Engineer: How does a binder grip a sheet of greasy side chains with acidic residues along its edge? That is the problem posed by this site on NapD from Planctomycetota.

The target sequence is: MPTSGLVITFESEISDRDELLRLLRADPMITVGVVQDNKCAIVLESDSKQQDREYWEWIRSLAGVADLQVAFIGFEEGPESEPPA

The starting design, a 92-residue helical minibinder, is: PSEEERELFKKADKLFAKNKELREVFKKQVKRMAKGAESEEALEKLLEEAKEDARAVLERMMEKGEADEEDVETAEAIFENFAGTLLNMLRN

The predicted pose of the binder on its target:
Amino acid sequence: MPTSGLVITFESEISDRDELLRLLRADPMITVGVVQDNKCAIVLESDSKQQDREYWEWIRSLAGVADLQVAFIGFEEGPESEPPA
Amino acid sequence: PSEEERELFKKADKLFAKNKELREVFKKQVKRMAKGAESEEALEKLLEEAKEDARAVLERMMEKGEADEEDVETAEAIFENFAGTLLNMLRN
């Protein structure tokens, strides 16, 4: 139900970006979009607000991922959540 | 996310909660944008198509008193924000 748009930045000297992309493409909750240079656009559709956040943490933890930018968040069910920076 | 983006996401969340058809349009269009943004020209076309698709739903909601002009601005802004991120990705 939650839908978020994310941009992954890979480490500039990563030796096996194709394996990372395969891992991302294998996940049914993830739509992998354009890959340009060290960046990859994805759309994440998870089952809950909590699962959405768990996916963000997981992606940030992957070896070879330098950064994860959240471009939008939509459809957070229940009370609006606004974690402070 | 920036302060403006946080406000935008909050407004979008309220808007999308109102209407299933609008949520479905949004999910469809953000995936199309992510997958098809191979050039600035392609992204510009995809962004316009996303706005048109959402506007059609929003106009029907407004006829029923379920949405207003600010809601149209909100929907367009969230697509524009995503498009801006994709554009920056293409340029860098």

Analyst: It must cover the nonpolar surface while accommodating nearby charges and exposed backbone. All structures and binding effects here are computed, not measured.

Engineer: Every replacement is in the binder, and the partners I give are the target's. The first round changes aspartate 13 to tyrosine, lysine 31 to histidine, phenylalanine 82 to methionine and methionine 89 to tryptophan. In helix 1, Asp13 hydrogen-bonds to the backbone of Phe75 and Glu76. In helix 2, Lys31 forms a salt bridge with Glu45. In helix 4, Phe82 covers Gly5, Ala71 and Phe72, while Met89 lies across Val7, Val34, Lys39, Cys40 and Ala41. Is this likely to hurt the interaction?

Analyst: Yes, it likely hurts it badly, so the starting design remains the current lead. Tyr13 loses the backbone bonds, His31 trades the salt bridge for a hydrogen bond, Met82 keeps only the target's Phe72, and Trp89 loses its Ala41 contact. Any of these could contribute.

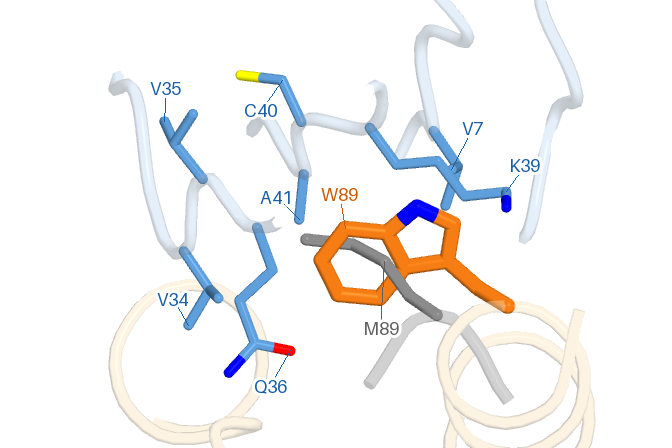
Methionine 89 to tryptophan near target Val7, Val34 and Lys39, with the old side chain gray, the new one orange and target residues blue. Throughout, dashed lines are the polar contacts of just the one model drawn; the discussion ignores those that don't recur across predictions.

Engineer: Take lysine 31 to tyrosine and lysine 35 to asparagine. Besides its salt bridge, Lys31 rests on Val43, and Lys35 leans on Thr31. Would the complex be more or less stable?

Analyst: Much less stable, by prediction. Tyr31 hydrogen-bonds to the target's Glu45, and Asn35 only grazes the neighboring strand. The binder's Lys27 picks up a salt bridge to Glu45, but that apparently cannot make up for replacing both long, charged side chains.

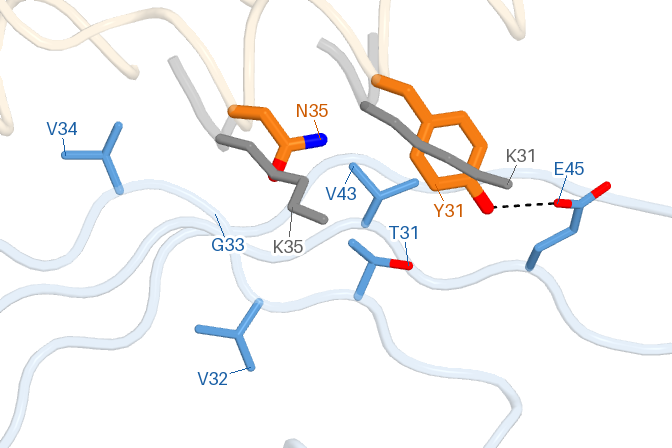
Lysine 31 to tyrosine and lysine 35 to asparagine, beside target Thr31, Val43 and Glu45.

Engineer: Consider alanine 17 to leucine and threonine 85 to valine. Ala17, in helix 1, has no lasting partner, while Thr85, in helix 4, touches Val7 and Ala71. Does that make a weaker binder?

Analyst: No, a stronger one in the model, and it becomes the current lead. Leu17 reaches the target's Glu77, while Val85 keeps only its Ala71 contact. Leucine may extend the interface, and swapping a hydroxyl for a methyl may suit the nonpolar sheet.

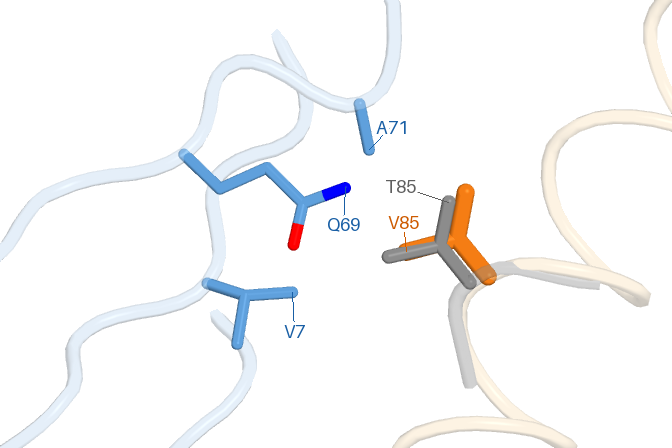
Threonine 85 to valine, beside target Val7, Gln69 and Ala71.

Engineer: Classify the effect on binding of lysine 27 to arginine with phenylalanine 82 to tyrosine. Lys27, in helix 2, touches Thr3 and Phe75, and Phe82 sits on Ala71 and Phe72.

Analyst: Predicted binding is increased, so both join the current lead. Arg27 stays on the target's Phe75 and hydrogen-bonds to its Met1 backbone, while Tyr82 keeps the same partners. Arginine's reach may help; the contacts show no role for the new hydroxyl.

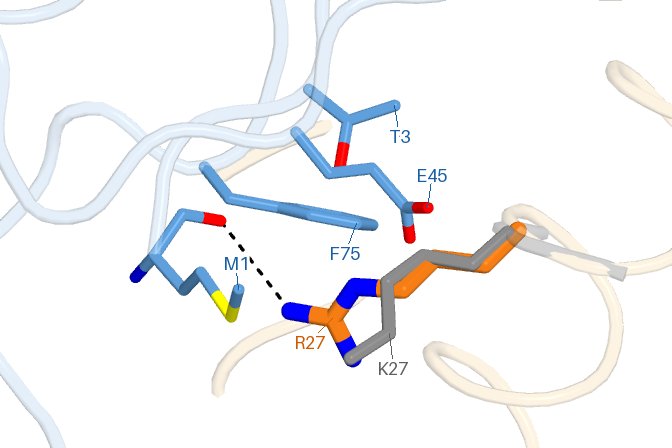
Lysine 27 to arginine, among target Met1, Thr3, Glu45 and Phe75.

Engineer: Are phenylalanine 26 to leucine and arginine 27 to leucine likely to do harm? Phe26, in helix 2, lies against Phe72 and Phe75, and Arg27 has the contacts you just described.

Analyst: Yes, they likely do, and the current lead stands. Leu26 still meets both target rings, but with a smaller surface. Leu27 loses the hydrogen bond and lies against the target's Glu45, probably a poor partner for a hydrocarbon.

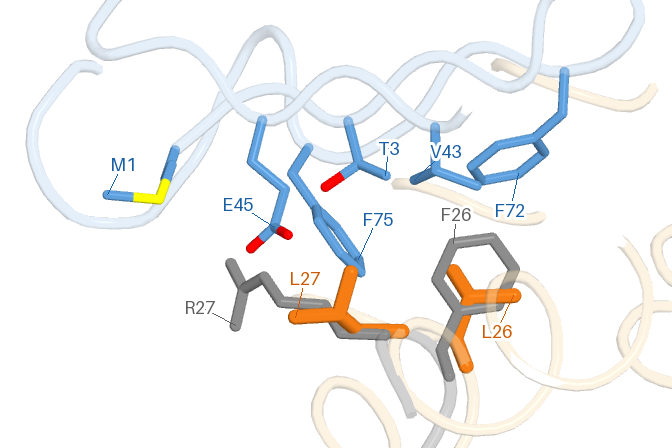
Arginine 27 to leucine and phenylalanine 26 to leucine, near target Glu45, Phe72 and Phe75.

Engineer: Suppose we change asparagine 81 to methionine and methionine 89 to phenylalanine. Asn81, in helix 4, hydrogen-bonds to the Ala71 backbone, and Met89 spans Val7, Val34, Lys39 and Ala41. What happens to the complex's stability?

Analyst: It is expected to fall sharply. Met81 touches the target's Phe72 but gives up the backbone bond. Phe89 trades the target's Val7 for Gln36 and Cys40, perhaps because a rigid ring cannot follow the surface as methionine does.

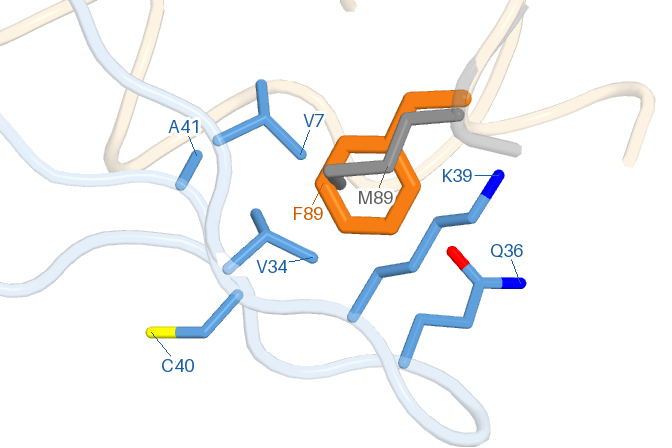
Methionine 89 to phenylalanine, among target Val7, Val34, Gln36 and Lys39.

Engineer: This round has proline 1 to methionine, aspartate 13 to serine, isoleucine 78 to leucine and asparagine 81 to histidine. Pro1 brushes Ile73, and Ile78, in helix 4, has no stable partner. Asp13 bonds to the Phe75 and Glu76 backbone, and Asn81 to that of Ala71. Is the binder weaker?

Analyst: No, it is predicted to be stronger, and all four enter the current lead. Ser13 keeps the bond to the target's Glu76 backbone, and His81 the bond to Ala71, while Met1 and Leu78 make only glancing contact. Serine plausibly helps by bonding without bringing negative charge to an acidic loop, though its contribution is not isolated.

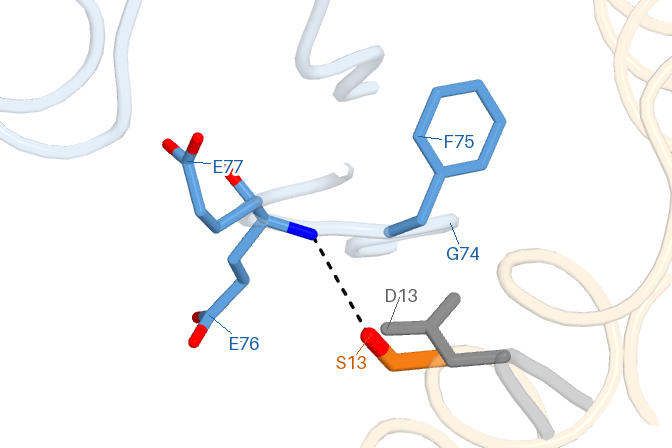
Aspartate 13 to serine, beside target Gly74, Phe75, Glu76 and Glu77.

Engineer: How would you classify lysine 35 to alanine with leucine 78 to arginine? Lys35 rests on Thr31, and Leu78 skims Phe72 and Gly74.

Analyst: Computed binding is greatly decreased. Ala35 no longer reaches the target's Thr31, and Arg78 settles on its Phe72. The binder's His81 and Tyr82 both lose their hold on target Ala71, suggesting that a charged newcomer disturbs helix 4.

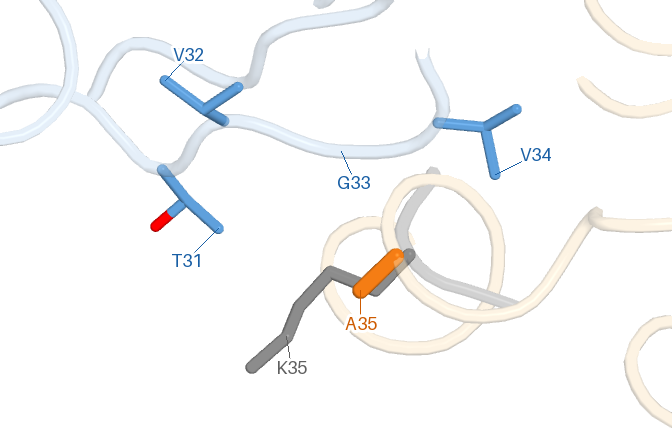
Lysine 35 to alanine, beside the target strand from Thr31 to Val34.

Engineer: Will phenylalanine 26 to tyrosine and lysine 35 to leucine hurt? Phe26 now nestles among Thr3, Phe72, Gly74 and Phe75, and Lys35 touches Thr31.

Analyst: Yes, probably a great deal. Tyr26 gains a hydrogen bond to the target's Thr3 backbone but loses Gly74, and Leu35 keeps the Thr31 contact. The hydroxyl may shift a snugly fitted ring, although losing lysine's charge could also matter.

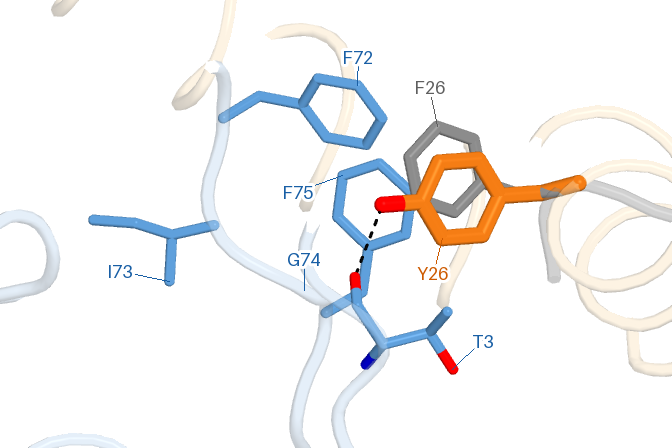
Phenylalanine 26 to tyrosine, among target Thr3, Phe72, Gly74 and Phe75.

Engineer: Take arginine 23 to valine, lysine 31 to glutamate, alanine 37 to aspartate and methionine 89 to glutamine. Arg23, in helix 2, lies on Phe75, Lys31 pairs with Glu45, Ala37 grazes Val34 from a loop, and Met89 covers the patch around Val7. More stable or less?

Analyst: Far less stable in the prediction, with no reliable placement from which to read contacts. Glu31 would presumably repel the target's Glu45, and Gln89 would bring an amide onto a largely nonpolar patch.

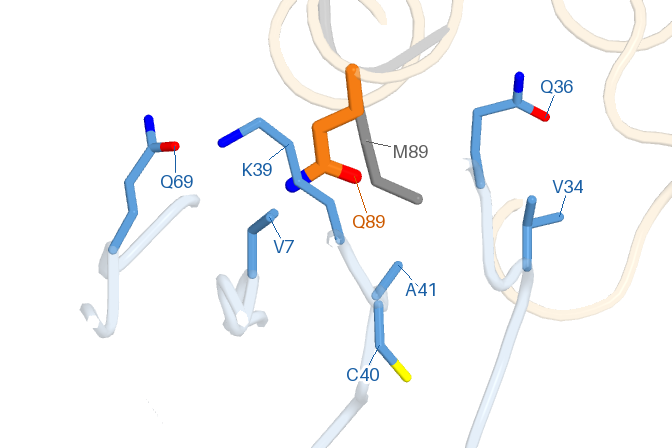
Methionine 89 to glutamine near target Val7, Val34 and Ala41, with the variant laid onto the earlier design's pose.

Engineer: Do phenylalanine 9 to glutamate and serine 13 to aspartate weaken the binder? Phe9, in helix 1, covers Phe72 and Ile73, and Ser13 bonds to the Glu76 backbone.

Analyst: Yes, it is modelled as much weaker. Glu9 only brushes the target's Lys49 and Ile73, and Asp13 touches Phe75 without the backbone bond. Losing aromatic cover and adding acids near an acidic loop are both plausible costs.

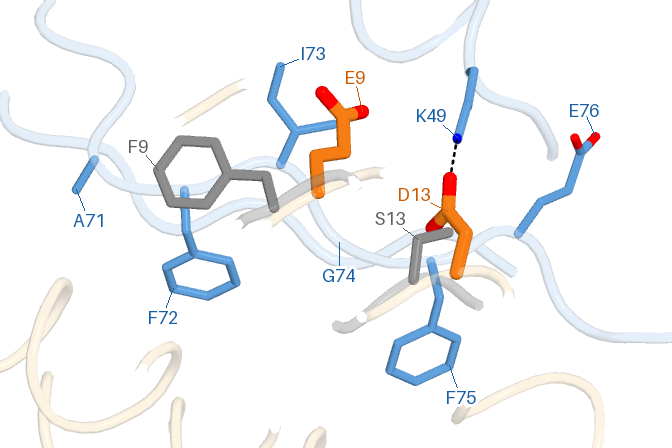
Serine 13 to aspartate and phenylalanine 9 to glutamate, near target Phe72, Ile73, Phe75 and Glu76.

Engineer: Classify serine 13 to alanine with tyrosine 82 to phenylalanine. Ser13 touches Phe75 and bonds to Glu76, while Tyr82 rests on Ala71 and Phe72.

Analyst: Decreased, according to the model. Each replacement removes a hydroxyl. Ala13 loses its hydrogen bond and most of its contact, whereas Phe82 keeps the same partners. That points toward position 13 without excluding position 82.

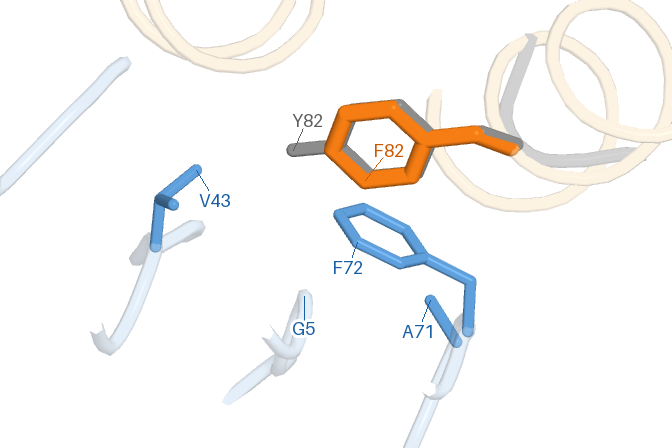
Tyrosine 82 to phenylalanine, near target Gly5, Val43, Ala71 and Phe72.

Engineer: This round brings arginine 6 to glutamate, phenylalanine 9 to glutamine, valine 85 to phenylalanine and methionine 89 to phenylalanine. Arg6 has no regular partner, Phe9 covers Phe72 and Ile73, Val85 touches Ala71, and Met89 spans its usual patch. Is the interaction likely to suffer?

Analyst: Yes, it likely suffers severely. Glu6 stays out of contact, Gln9 bonds to the target's Ile73 backbone, and Phe85 spreads onto its Val7 and Gln69. Phe89, however, retains only target Val7 and Lys39. Two rings a helical turn apart may crowd each other.

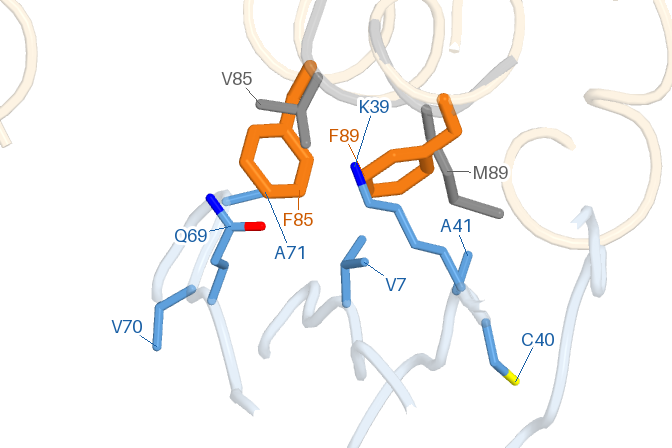
Methionine 89 to phenylalanine and valine 85 to phenylalanine, near target Val7, Lys39, Gln69 and Ala71.

Engineer: How stable is the complex with lysine 20 to glutamate, valine 30 to alanine, histidine 81 to leucine and tyrosine 82 to phenylalanine? Lys20 has no steady partner, and Val30, in helix 2, fits against Val43 and Phe72. His81 bonds to the Ala71 backbone, and Tyr82 covers Ala71 and Phe72.

Analyst: Considerably less stable, as computed. Glu20 also stays clear, and Phe82 adds the target's Gly5, but Ala30 and Leu81 scarcely reach their partners. Thinner packing and the missing backbone bond are the likeliest causes.

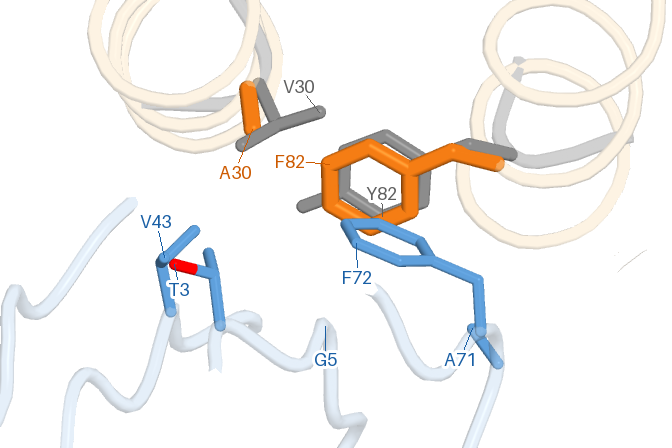
Tyrosine 82 to phenylalanine and valine 30 to alanine, near target Gly5, Val43, Ala71 and Phe72.

Engineer: In helix 4, take leucine 78 to valine, tyrosine 82 to phenylalanine, valine 85 to phenylalanine and methionine 89 to tyrosine. Leu78 skims Phe72 and Gly74, Tyr82 and Val85 share Ala71, and Met89 reaches from Val7 to Ala41. Is that a weaker binder?

Analyst: Yes, the prediction is far weaker. Phe85 spreads widely over the sheet, but Val78 has no lasting contact, Phe82 keeps only the target's Gly5, and Tyr89 meets only its Val7 and Gln69. The added bulk seems to displace the helix.

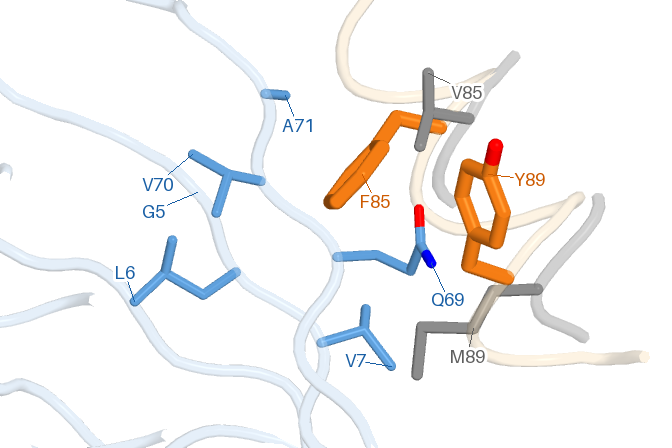
Methionine 89 to tyrosine and valine 85 to phenylalanine near target Val7, Gln69 and Ala71, with the old binder laid onto the new pose.

Engineer: Where do serine 13 to glutamine and alanine 37 to leucine leave binding? Ser13 holds the Glu76 backbone, and Ala37 grazes Val34.

Analyst: Predicted binding is decreased. Gln13 touches the target's Phe75 but loses the hydrogen bond, perhaps because it is too long. Leu37 gains a firmer contact with the target's Val34 while the binder's Met89 loses it, so the gain may be only an exchange.

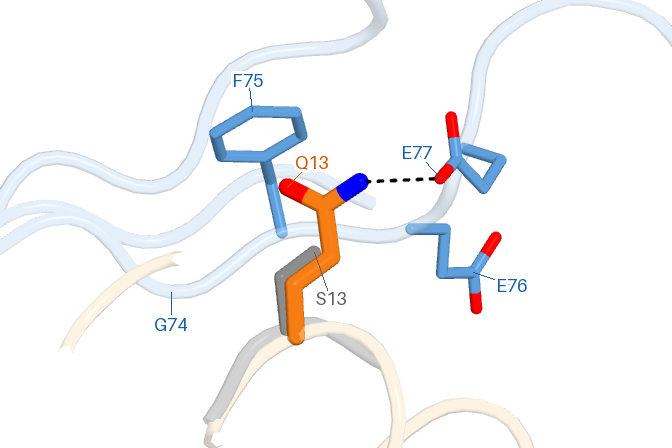
Serine 13 to glutamine, beside target Gly74, Phe75, Glu76 and Glu77.

Engineer: Are lysine 20 to asparagine and valine 30 to glycine likely to hurt? Lys20 has no steady partner, and Val30 sits against Val43 and Phe72.

Analyst: Yes, the expected loss is large. Asn20 stays out of contact, Gly30 hardly meets the sheet, and the binder's Phe26 loses target Thr3 and Gly74. As with alanine, removing valine's branches probably leaves a gap, and glycine may also loosen the helix.

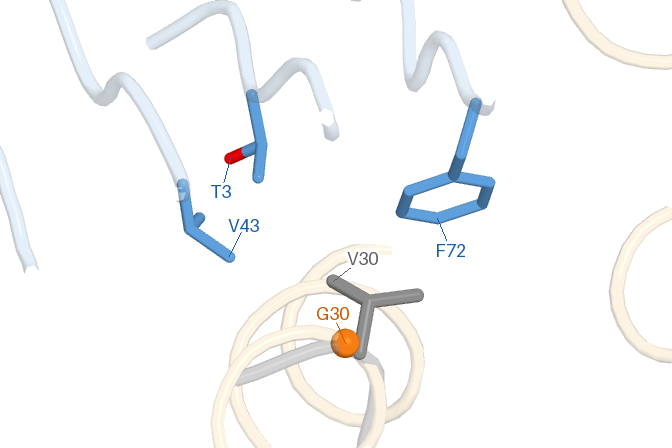
Valine 30 to glycine, near target Thr3, Val43 and Phe72.

Engineer: With phenylalanine 26 to tyrosine and alanine 37 to aspartate, is the complex more or less stable? Phe26 touches Thr3, Phe72, Gly74 and Phe75, and Ala37 brushes Val34.

Analyst: Much less stable in the model. Tyr26 again bonds to the target's Thr3 backbone, this time losing both Gly74 and Phe75, while Asp37 only skims its Val34. The repeat suggests that this hydrogen bond comes at the expense of packing, though tyrosine never appears alone.

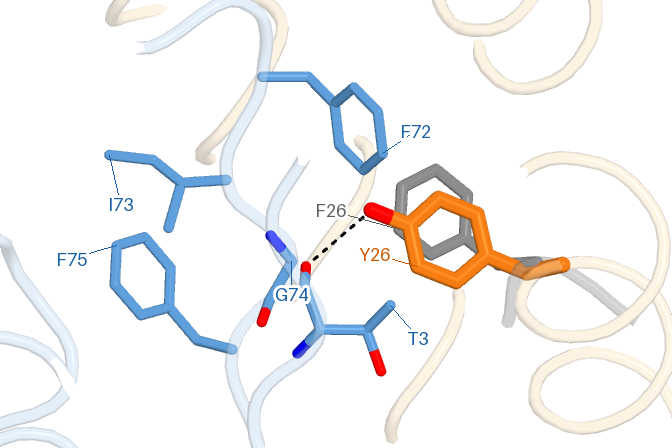
Phenylalanine 26 to tyrosine, beside target Thr3, Phe72, Gly74 and Phe75.

Engineer: Which design comes out best overall?

Analyst: The current lead from round seven, which is predicted to bind far better than the start and has a confidently modelled interface. It carries the binder replacements Met1, Ser13, Leu17, Arg27, Leu78, His81, Tyr82 and Val85.

Its sequence is: MSEEERELFKKASKLFLKNKELREVFRKQVKRMAKGAESEEALEKLLEEAKEDARAVLERMMEKGEADEEDVETAEALFEHYAGVLLNMLRN

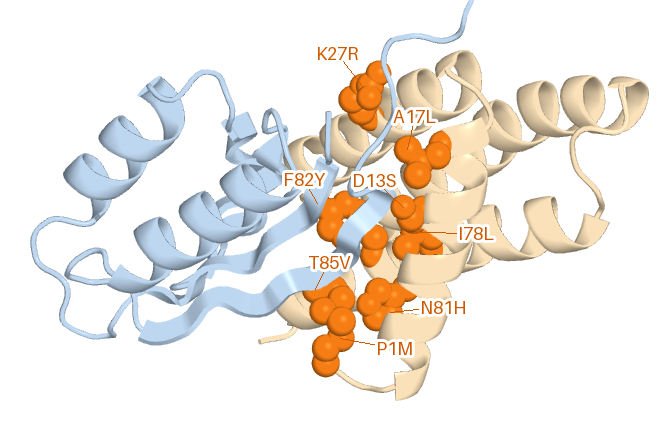
The whole final complex, with the target pale blue, the binder pale orange and side chains that differ from the start as orange spheres.

Engineer: So what does this target want from a binder?

Analyst: The predictions favor nonpolar cover over the target's Phe72 and Phe75, supplied by the binder's Phe9, Phe16, Leu17, Phe26, Val30 and Tyr82. Along helix 4, they favor compact Val85 against target Ala71 and flexible Met89 across the patch from Val7 to Ala41.

Around that core, they favor a small hydrogen-bonding residue at binder position 13 for the target's Glu76 backbone, histidine or asparagine at 81 for its Ala71 backbone, and positive side chains at 27 and 31 facing its Glu45. The binder's Ala34 pairs backbone to backbone with target Val34, while its Lys35 rests on target Thr31.

They disfavor acids at binder positions 9, 13 and 31, shrinking Val30, tyrosine at 26, and rings at 85 or 89. Since the replacements come in groups, each of these preferences is an inference.